User: The target is a bacterial NAD-dependent protein deacylase.

Target sequence: MDDQEALSRAAQALFRAERCLVLTGAGISLESGIPTFRGPGGLWEGFRAEELATPEAFAANPARVWRWYRWRAAQYGDCVPNGGHEVIAKLEGRFPDFLLATQNVDGLHPRAGSQRLVELHGTITTMRCEICGALEPFPDPVGPDEDPIPRCDGCHGRMRPHILWFGEQYWPGVLERAMGAARDAEVVLVVGTSGQVWPPAMLALEAKRIGAFLIDVNPDATEISAAADVHLRGPSGELLPQLWERLLALG

Starting minibinder: MKSKMDKIFDLLIELFQLLVMQGADNEEFKFLFIMYMKSPDDDDEEKLNKIEDELEELIKEYKEKQKKQ

The predicted pose of the binder on its target:
Amino acid sequence: MDDQEALSRAAQALFRAERCLVLTGAGISLESGIPTFRGPGGLWEGFRAEELATPEAFAANPARVWRWYRWRAAQYGDCVPNGGHEVIAKLEGRFPDFLLATQNVDGLHPRAGSQRLVELHGTITTMRCEICGALEPFPDPVGPDEDPIPRCDGCHGRMRPHILWFGEQYWPGVLERAMGAARDAEVVLVVGTSGQVWPPAMLALEAKRIGAFLIDVNPDATEISAAADVHLRGPSGELLPQLWERLLALG
Amino acid sequence: MKSKMDKIFDLLIELFQLLVMQGADNEEFKFLFIMYMKSPDDDDEEKLNKIEDELEELIKEYKEKQKKQ
Repeated sequence: MDDQEALSRAAQALFRAERCLVLTGAGISLESGIPTFRGPGGLWEGFRAEELATPEAFAANPARVWRWYRWRAAQYGDCVPNGGHEVIAKLEGRFPDFLLATQNVDGLHPRAGSQRLVELHGTITTMRCEICGALEPFPDPVGPDEDPIPRCDGCHGRMRPHILWFGEQYWPGVLERAMGAARDAEVVLVVGTSGQVWPPAMLALEAKRIGAFLIDVNPDATEISAAADVHLRGPSGELLPQLWERLLALG
Repeated sequence: MKSKMDKIFDLLIELFQLLVMQGADNEEFKFLFIMYMKSPDDDDEEKLNKIEDELEELIKEYKEKQKKQ
């Protein structure tokens, strides 16, 4: 199947469908310049992300974990949504039944205008009180001599990032909502996921088993690509605008 | 009434959550998930029953490990 035929089939599937699920992973964020915190360049003060993003690390040294998240948030502040994020936000308006489920914590999907979404792993834009559960915006920067640990406005409890850590369970209802969307979807658009066996990959493949048309957008071939009805090979920031143009041409 | 395939998928999700909570290797999960994905609906009842039994055993095992820690 050539690239133009693949785009045409994907656009026709989106045009005919009323129920759409979009799944995004790290690949769409990398195109906006969001750094990967894993791999050779991912150390911060000699620590790997897997060493810091745990309940145990936070219990042992909450100030260190907060300094790391403040550093991460600063990295995200210069990044903006790309054409892929923008198309996904526009797609939402074409479906009476739509869900975006994302692994990403960078907050770029909401900034692009996506509203019907679930952030499976939380968001860098929000902190949560450990005592009362209150949600507050991510805190303003502090100086190097200031206490990095924010306190809850309401109860003065210690705040934590509103991000799911290694070893933590998904919040109640999060997986159920995404599973429901996967089982109801007529079309599933998977963007920038690695094909690892974790909820987005499982959801895409389950939707396909039930009969959904599966569109994969990824520069690399993965296990999702092998199961997909269509694989759009390349960067999502380039391919999704082309897919959108094709969809508009159909009506 | 859930189909056999729907029940197996729910068990796969439950096992995945337990594995994530305990940081356990998921090779057994990957194998069972691949077997599930290759099964036709209701055409291979013996294979599906075996997958279901294996999943229930693993879930019980990891729940018992969770109680110890």

What is the site like?

Model: It spans helices and loops, mixing hydrophobic and charged side chains. All structures and binding outcomes here are computed, so experiments might disagree. Below, residues numbered above 100 are the target's, and the rest are the binder's.

User: With p.Ile34Tyr as the first step, is binding tightened or loosened?

Model: Tightened, by the prediction, making this the running best. The starting binder has no reliable placement, whereas this one docks with Tyr34, in its second helix, grazing target Leu205. That light contact hardly explains the gain.

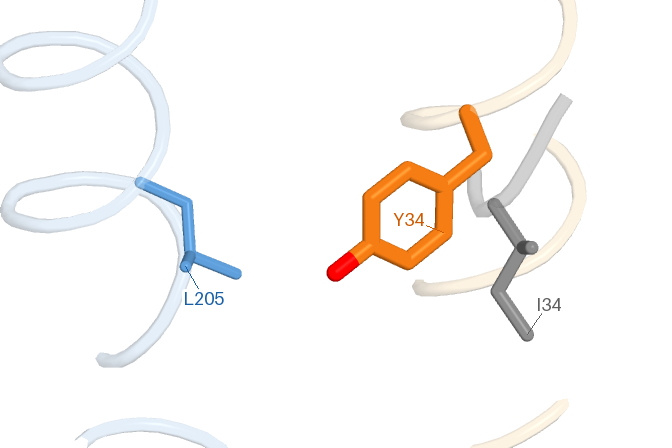
The p.Ile34Tyr replacement beside Leu205, with the old side chain gray, the new one orange and target residues blue. Only one of the repeated predictions is pictured each time, with dashes for its possible hydrogen bonds; the description keeps to bonds found in a majority of the models.

User: Should p.Phe33Tyr bind worse than the running best?

Model: No, it is predicted to bind about equally, so Phe33 stays. Either ring, on the second helix, rests against target Trp198, Met202 and Leu205, though tyrosine loses the Glu206 contact. The added hydroxyl seems tolerated.

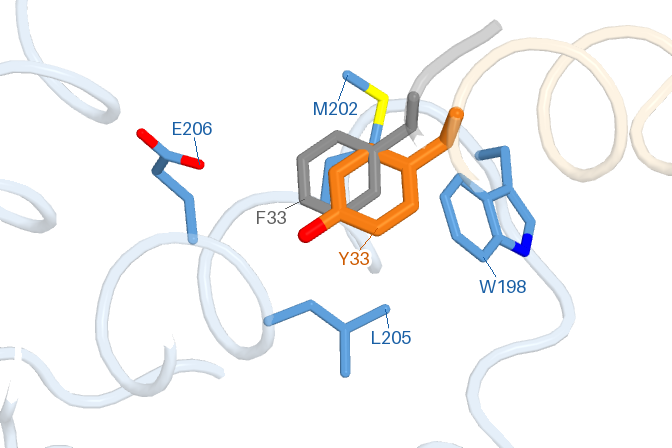
Replacement p.Phe33Tyr with target Trp198, Met202, Leu205 and Glu206.

User: Explain whether p.Phe33His gains or loses affinity.

Model: It loses much predicted affinity and is dropped. The binder no longer docks convincingly. Histidine is smaller and more polar than phenylalanine or tyrosine, so it probably covers that hydrophobic patch poorly.

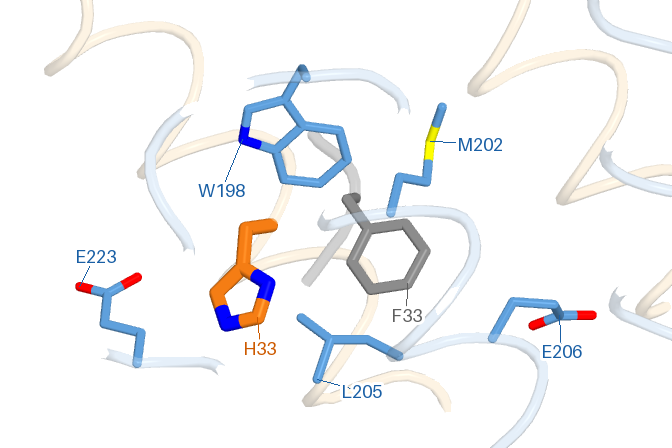
Replacement p.Phe33His with target Trp198, Met202, Leu205, Glu206 and Glu223.

User: Is p.Val20Gly with p.Met21Tyr likely to strengthen binding?

Model: No, predicted binding is far weaker, and neither is kept. In the running best's loop, Val20 touches target Tyr170 and Pro199, and Met21 touches Gln169; the variant has no dependable placement. Glycine may remove packing and slacken the loop, but either replacement could be responsible.

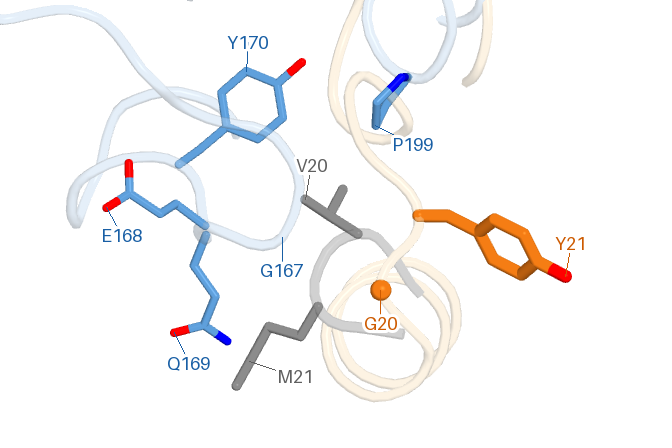
Replacements p.Val20Gly and p.Met21Tyr, laid onto the earlier pose, near target Gln169, Tyr170 and Pro199.

User: Does p.Gln66Leu tighten or loosen binding?

Model: It tightens modelled binding and is carried forward. Neither side chain at this third-helix position touches the target consistently. Binder Ser39 gains a backbone hydrogen bond to target Arg209. Leucine may favor the helix, but the contacts offer no direct explanation.

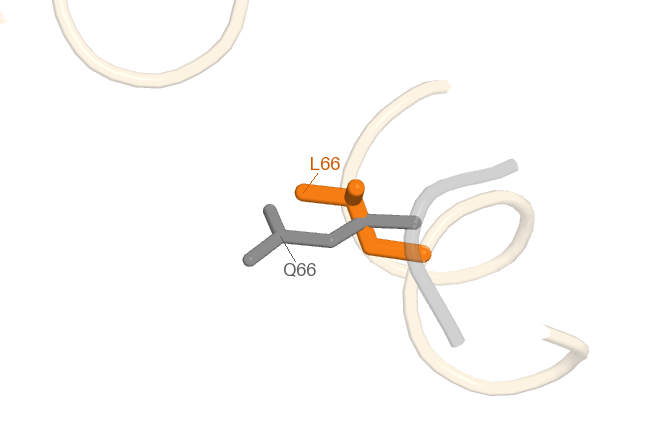
Replacement p.Gln66Leu, with no target residue near enough to draw.

User: Should the combination of p.Met5Ile, p.Ile13Val and p.Phe29Gln bind worse than the running best?

Model: Yes, far worse in the prediction, so it is discarded. Beforehand, first-helix Met5 brushes target Arg183 and Arg209, Ile13 lies against Leu175, Glu176, Met179 and Met202, and second-helix Phe29 meets Trp198 and Pro199. Afterwards, no credible docking remains. Shortening one hydrophobic side chain and making another polar plausibly erodes packing, though their effects are not separated.

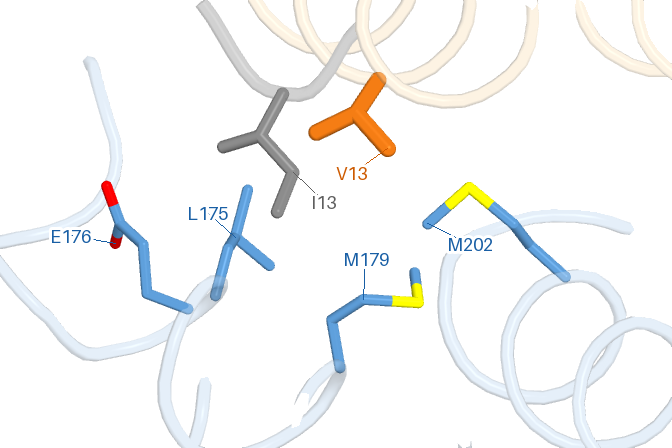
Replacement p.Ile13Val with target Leu175, Glu176, Met179 and Met202.

User: Does p.Val20Pro with p.Met21Phe gain or lose affinity?

Model: The pair gains predicted affinity and joins the running best. The binder shifts, and Pro20 keeps only Gly167 of valine's contacts with target Gly167, Glu168 and Pro199. Where Met21 meets just Gln169, Phe21 nestles among His121, Leu164, Phe166 and Tyr170, and its backbone hydrogen-bonds to those of Gly167 and Glu168. Proline may stiffen the loop while the ring anchors it, but the credit belongs to the pair.

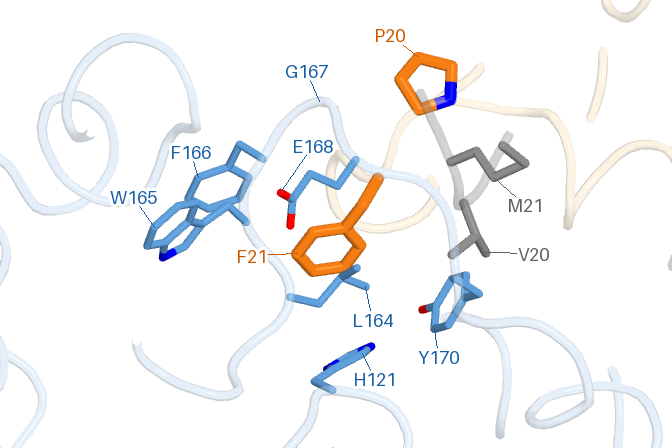
Replacements p.Met21Phe and p.Val20Pro, with the old binder laid onto the new pose, near target His121, Leu164, Phe166, Gly167 and Tyr170.

User: Is p.Leu18Ser likely to strengthen binding?

Model: No, it is predicted to be neutral, and Leu18 stays. At the end of the first helix, either residue only skims target Gln169, which may be why the side chain matters little. Elsewhere, new backbone hydrogen bonds accompany lost packing on target Met202.

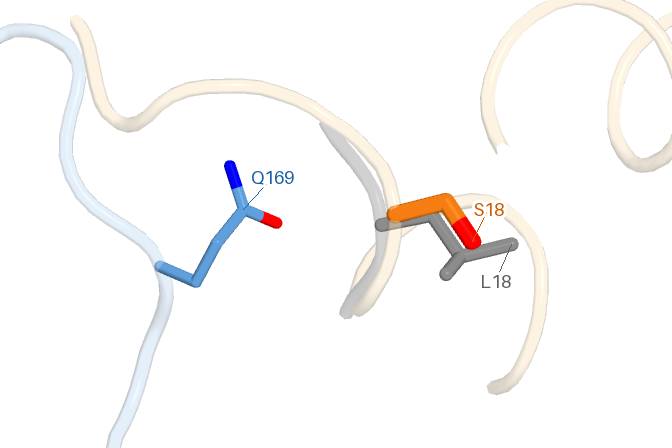
Replacement p.Leu18Ser beside target Gln169.

User: With p.Gln17Asn and p.Pro40Ser, is binding tightened or loosened?

Model: Tightened, as modelled, and both are kept. First-helix Gln17 touches target Leu175 and hydrogen-bonds to the Trp171 backbone; the shorter Asn17 bonds to Glu176 instead. In the second helix, Ser40 grazes Arg209, where proline has no lasting contact. Binder Asp25 also gains a hydrogen bond to Trp198. The new polar pairings may help, though neither replacement is tested alone.

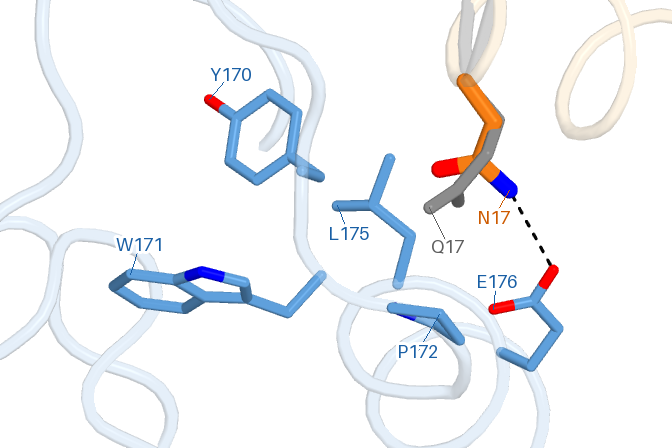
Replacement p.Gln17Asn with target Trp171, Leu175 and Glu176.

User: For deciding what to keep, should p.Asp6Glu with p.Tyr36His bind worse?

Model: No, expected binding is about the same, and the running best stands. First-helix Glu6 loses aspartate's backbone hydrogen bond to target Arg183 but escapes the like charge of Glu206. Second-helix His36 retains tyrosine's packing and hydrogen bond with Glu206, while losing the bond to Arg209. These changes may offset each other.

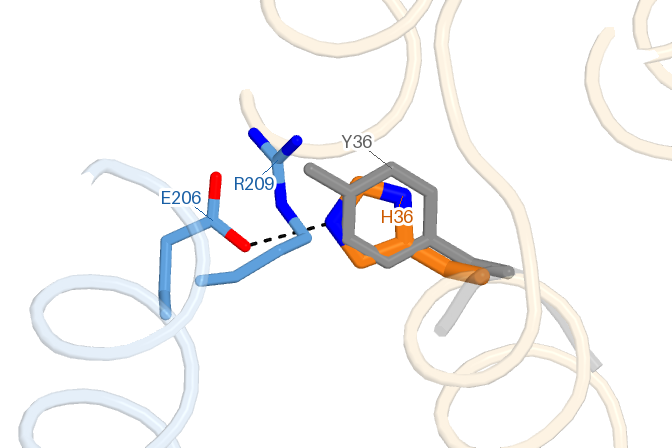
Replacement p.Tyr36His with target Glu206 and Arg209.

User: Explain whether p.Phe21Pro with p.Asn26Gln gains or loses affinity.

Model: Computed affinity falls sharply, so both are rejected. Pro21 touches target Phe166 and Gly167 but gives up His121, Leu164, Tyr170 and the backbone pairing. Proline lacks both an aromatic ring and a backbone NH, making it the likelier cause, since loop position 26 has no stable target contact either way.

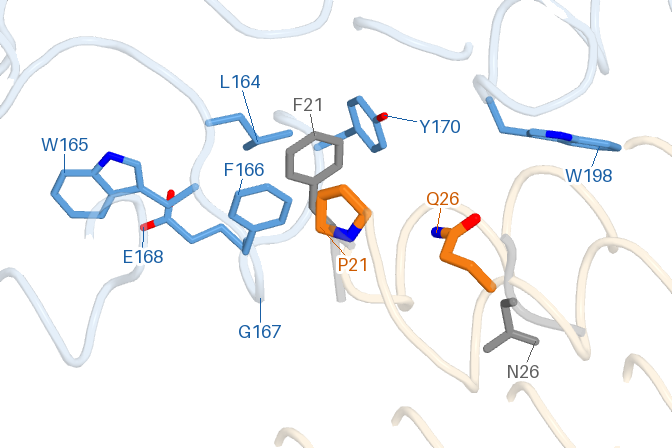
Replacements p.Phe21Pro and p.Asn26Gln with target Leu164, Phe166, Gly167, Glu168 and Tyr170.

User: Is p.Phe9His with p.Tyr36Val likely to strengthen binding?

Model: No, it is predicted to weaken it greatly and is set aside. First-helix Phe9 lies against target Met179, Met202 and Glu206; His9 leaves the methionines, hydrogen-bonding to Glu206 and touching Arg209. Val36 loses tyrosine's hold on Glu206 and Arg209 entirely. Lost hydrophobic cover and lost hydrogen bonds could both contribute.

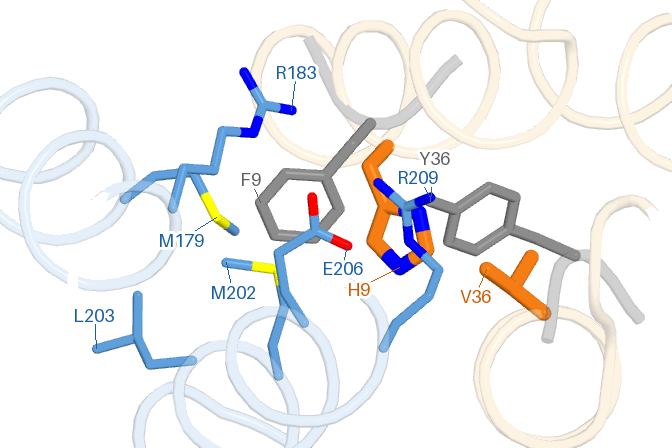
Replacements p.Phe9His and p.Tyr36Val with target Met179, Met202, Glu206 and Arg209.

User: Do p.Asp6Glu, p.Phe9Ile and p.Met37Leu together tighten or loosen binding?

Model: They tighten predicted binding, giving a new running best. Glu6 keeps the backbone bond to target Arg183 without crowding negatively charged Glu206. Ile9 retains Met179 and Glu206 but leaves Met202, which binder Leu12 now meets. Second-helix Leu37 keeps Leu205 and releases Arg209. Reduced repulsion and hydrophobic repacking may explain this step, but no single replacement can be credited.

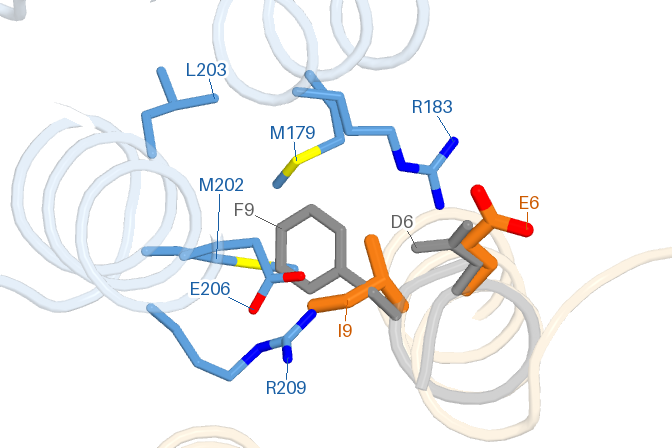
Replacements p.Phe9Ile and p.Asp6Glu with target Met179, Arg183, Met202 and Glu206.

User: Should p.Asn17Leu with p.Leu19Arg bind worse than the running best?

Model: Yes, much worse as modelled, so neither is adopted. Leu17 preserves contact with target Leu175 and the backbone bond to Gln169, but cannot make asparagine's hydrogen bond to Glu176. Loop residue 19 only brushes Glu168 and Gln169, before and after. The missing bond may matter, as may lost packing by binder Ile9 and Leu12.

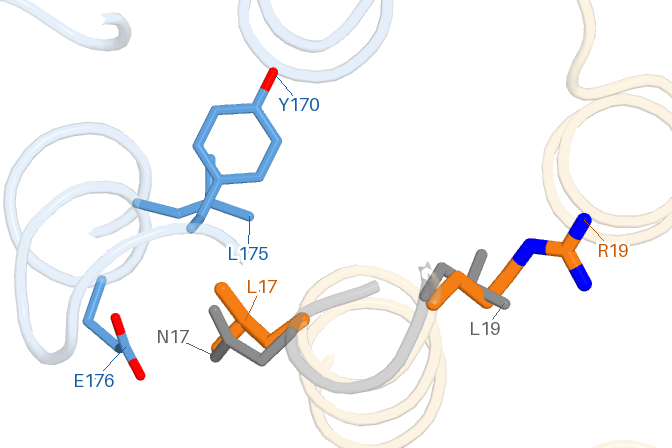
Replacements p.Asn17Leu and p.Leu19Arg with target Tyr170, Leu175 and Glu176.

User: Does p.Phe21Pro with p.Ser39Ala gain or lose affinity?

Model: It loses a great deal of predicted affinity, leaving the running best unchanged. Pro21 rests on target Gly167, Glu168 and Tyr170, without phenylalanine's backbone pairing or its reach to His121, Leu164 and Phe166. Second-helix position 39 makes no persistent contact in either form, so suspicion again falls on proline.

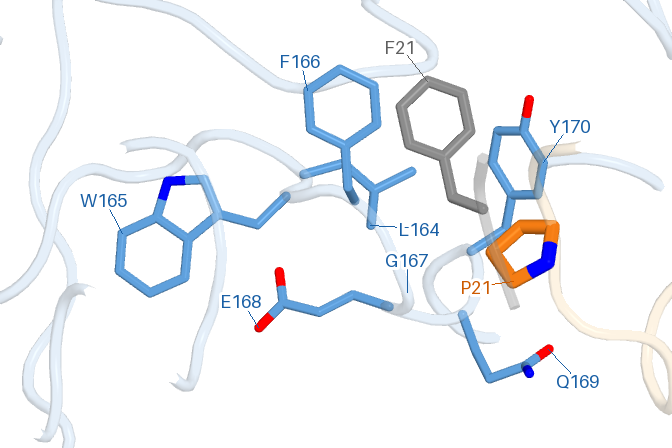
Replacement p.Phe21Pro with target Leu164, Phe166, Gly167, Glu168 and Tyr170.

User: Which design is best overall?

Model: The one carrying p.Asp6Glu, p.Phe9Ile, p.Gln17Asn, p.Val20Pro, p.Met21Phe, p.Ile34Tyr, p.Met37Leu, p.Pro40Ser and p.Gln66Leu. It has a confidently modelled interface and is predicted to bind far better than the start.

Its sequence: MKSKMEKIIDLLIELFNLLPFQGADNEEFKFLFYMYLKSSDDDDEEKLNKIEDELEELIKEYKEKLKKQ

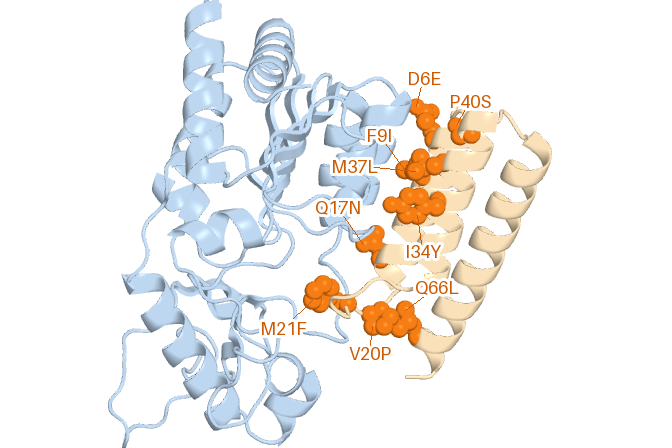
The whole final complex, target pale blue and binder pale orange, with side chains that differ from the start as orange spheres.

User: What does this target want from a binder?

Model: The predictions favor hydrophobic side chains at binder positions 9, 12, 13 and 16, covering target Leu175, Met179, Trp198 and Met202. On the second helix, they favor Phe29, phenylalanine or tyrosine at 33, and Leu37 around Val197, Met202 and Leu205. In the loop, they favor Pro20 together with Phe21, whose ring and backbone both engage the target.

Hydrogen-bonding side chains suit the charged surroundings: Asn17 for target Glu176, Tyr34 for Glu223, and Tyr36 for Glu206 and Arg209.

The predictions disfavor histidine at 33 and, though never tested alone, proline at 21. Combined replacements also suggest caution with glycine at 20, polar residues at 9 or 29, a shorter side chain at 13, and purely hydrophobic ones at 17 or 36.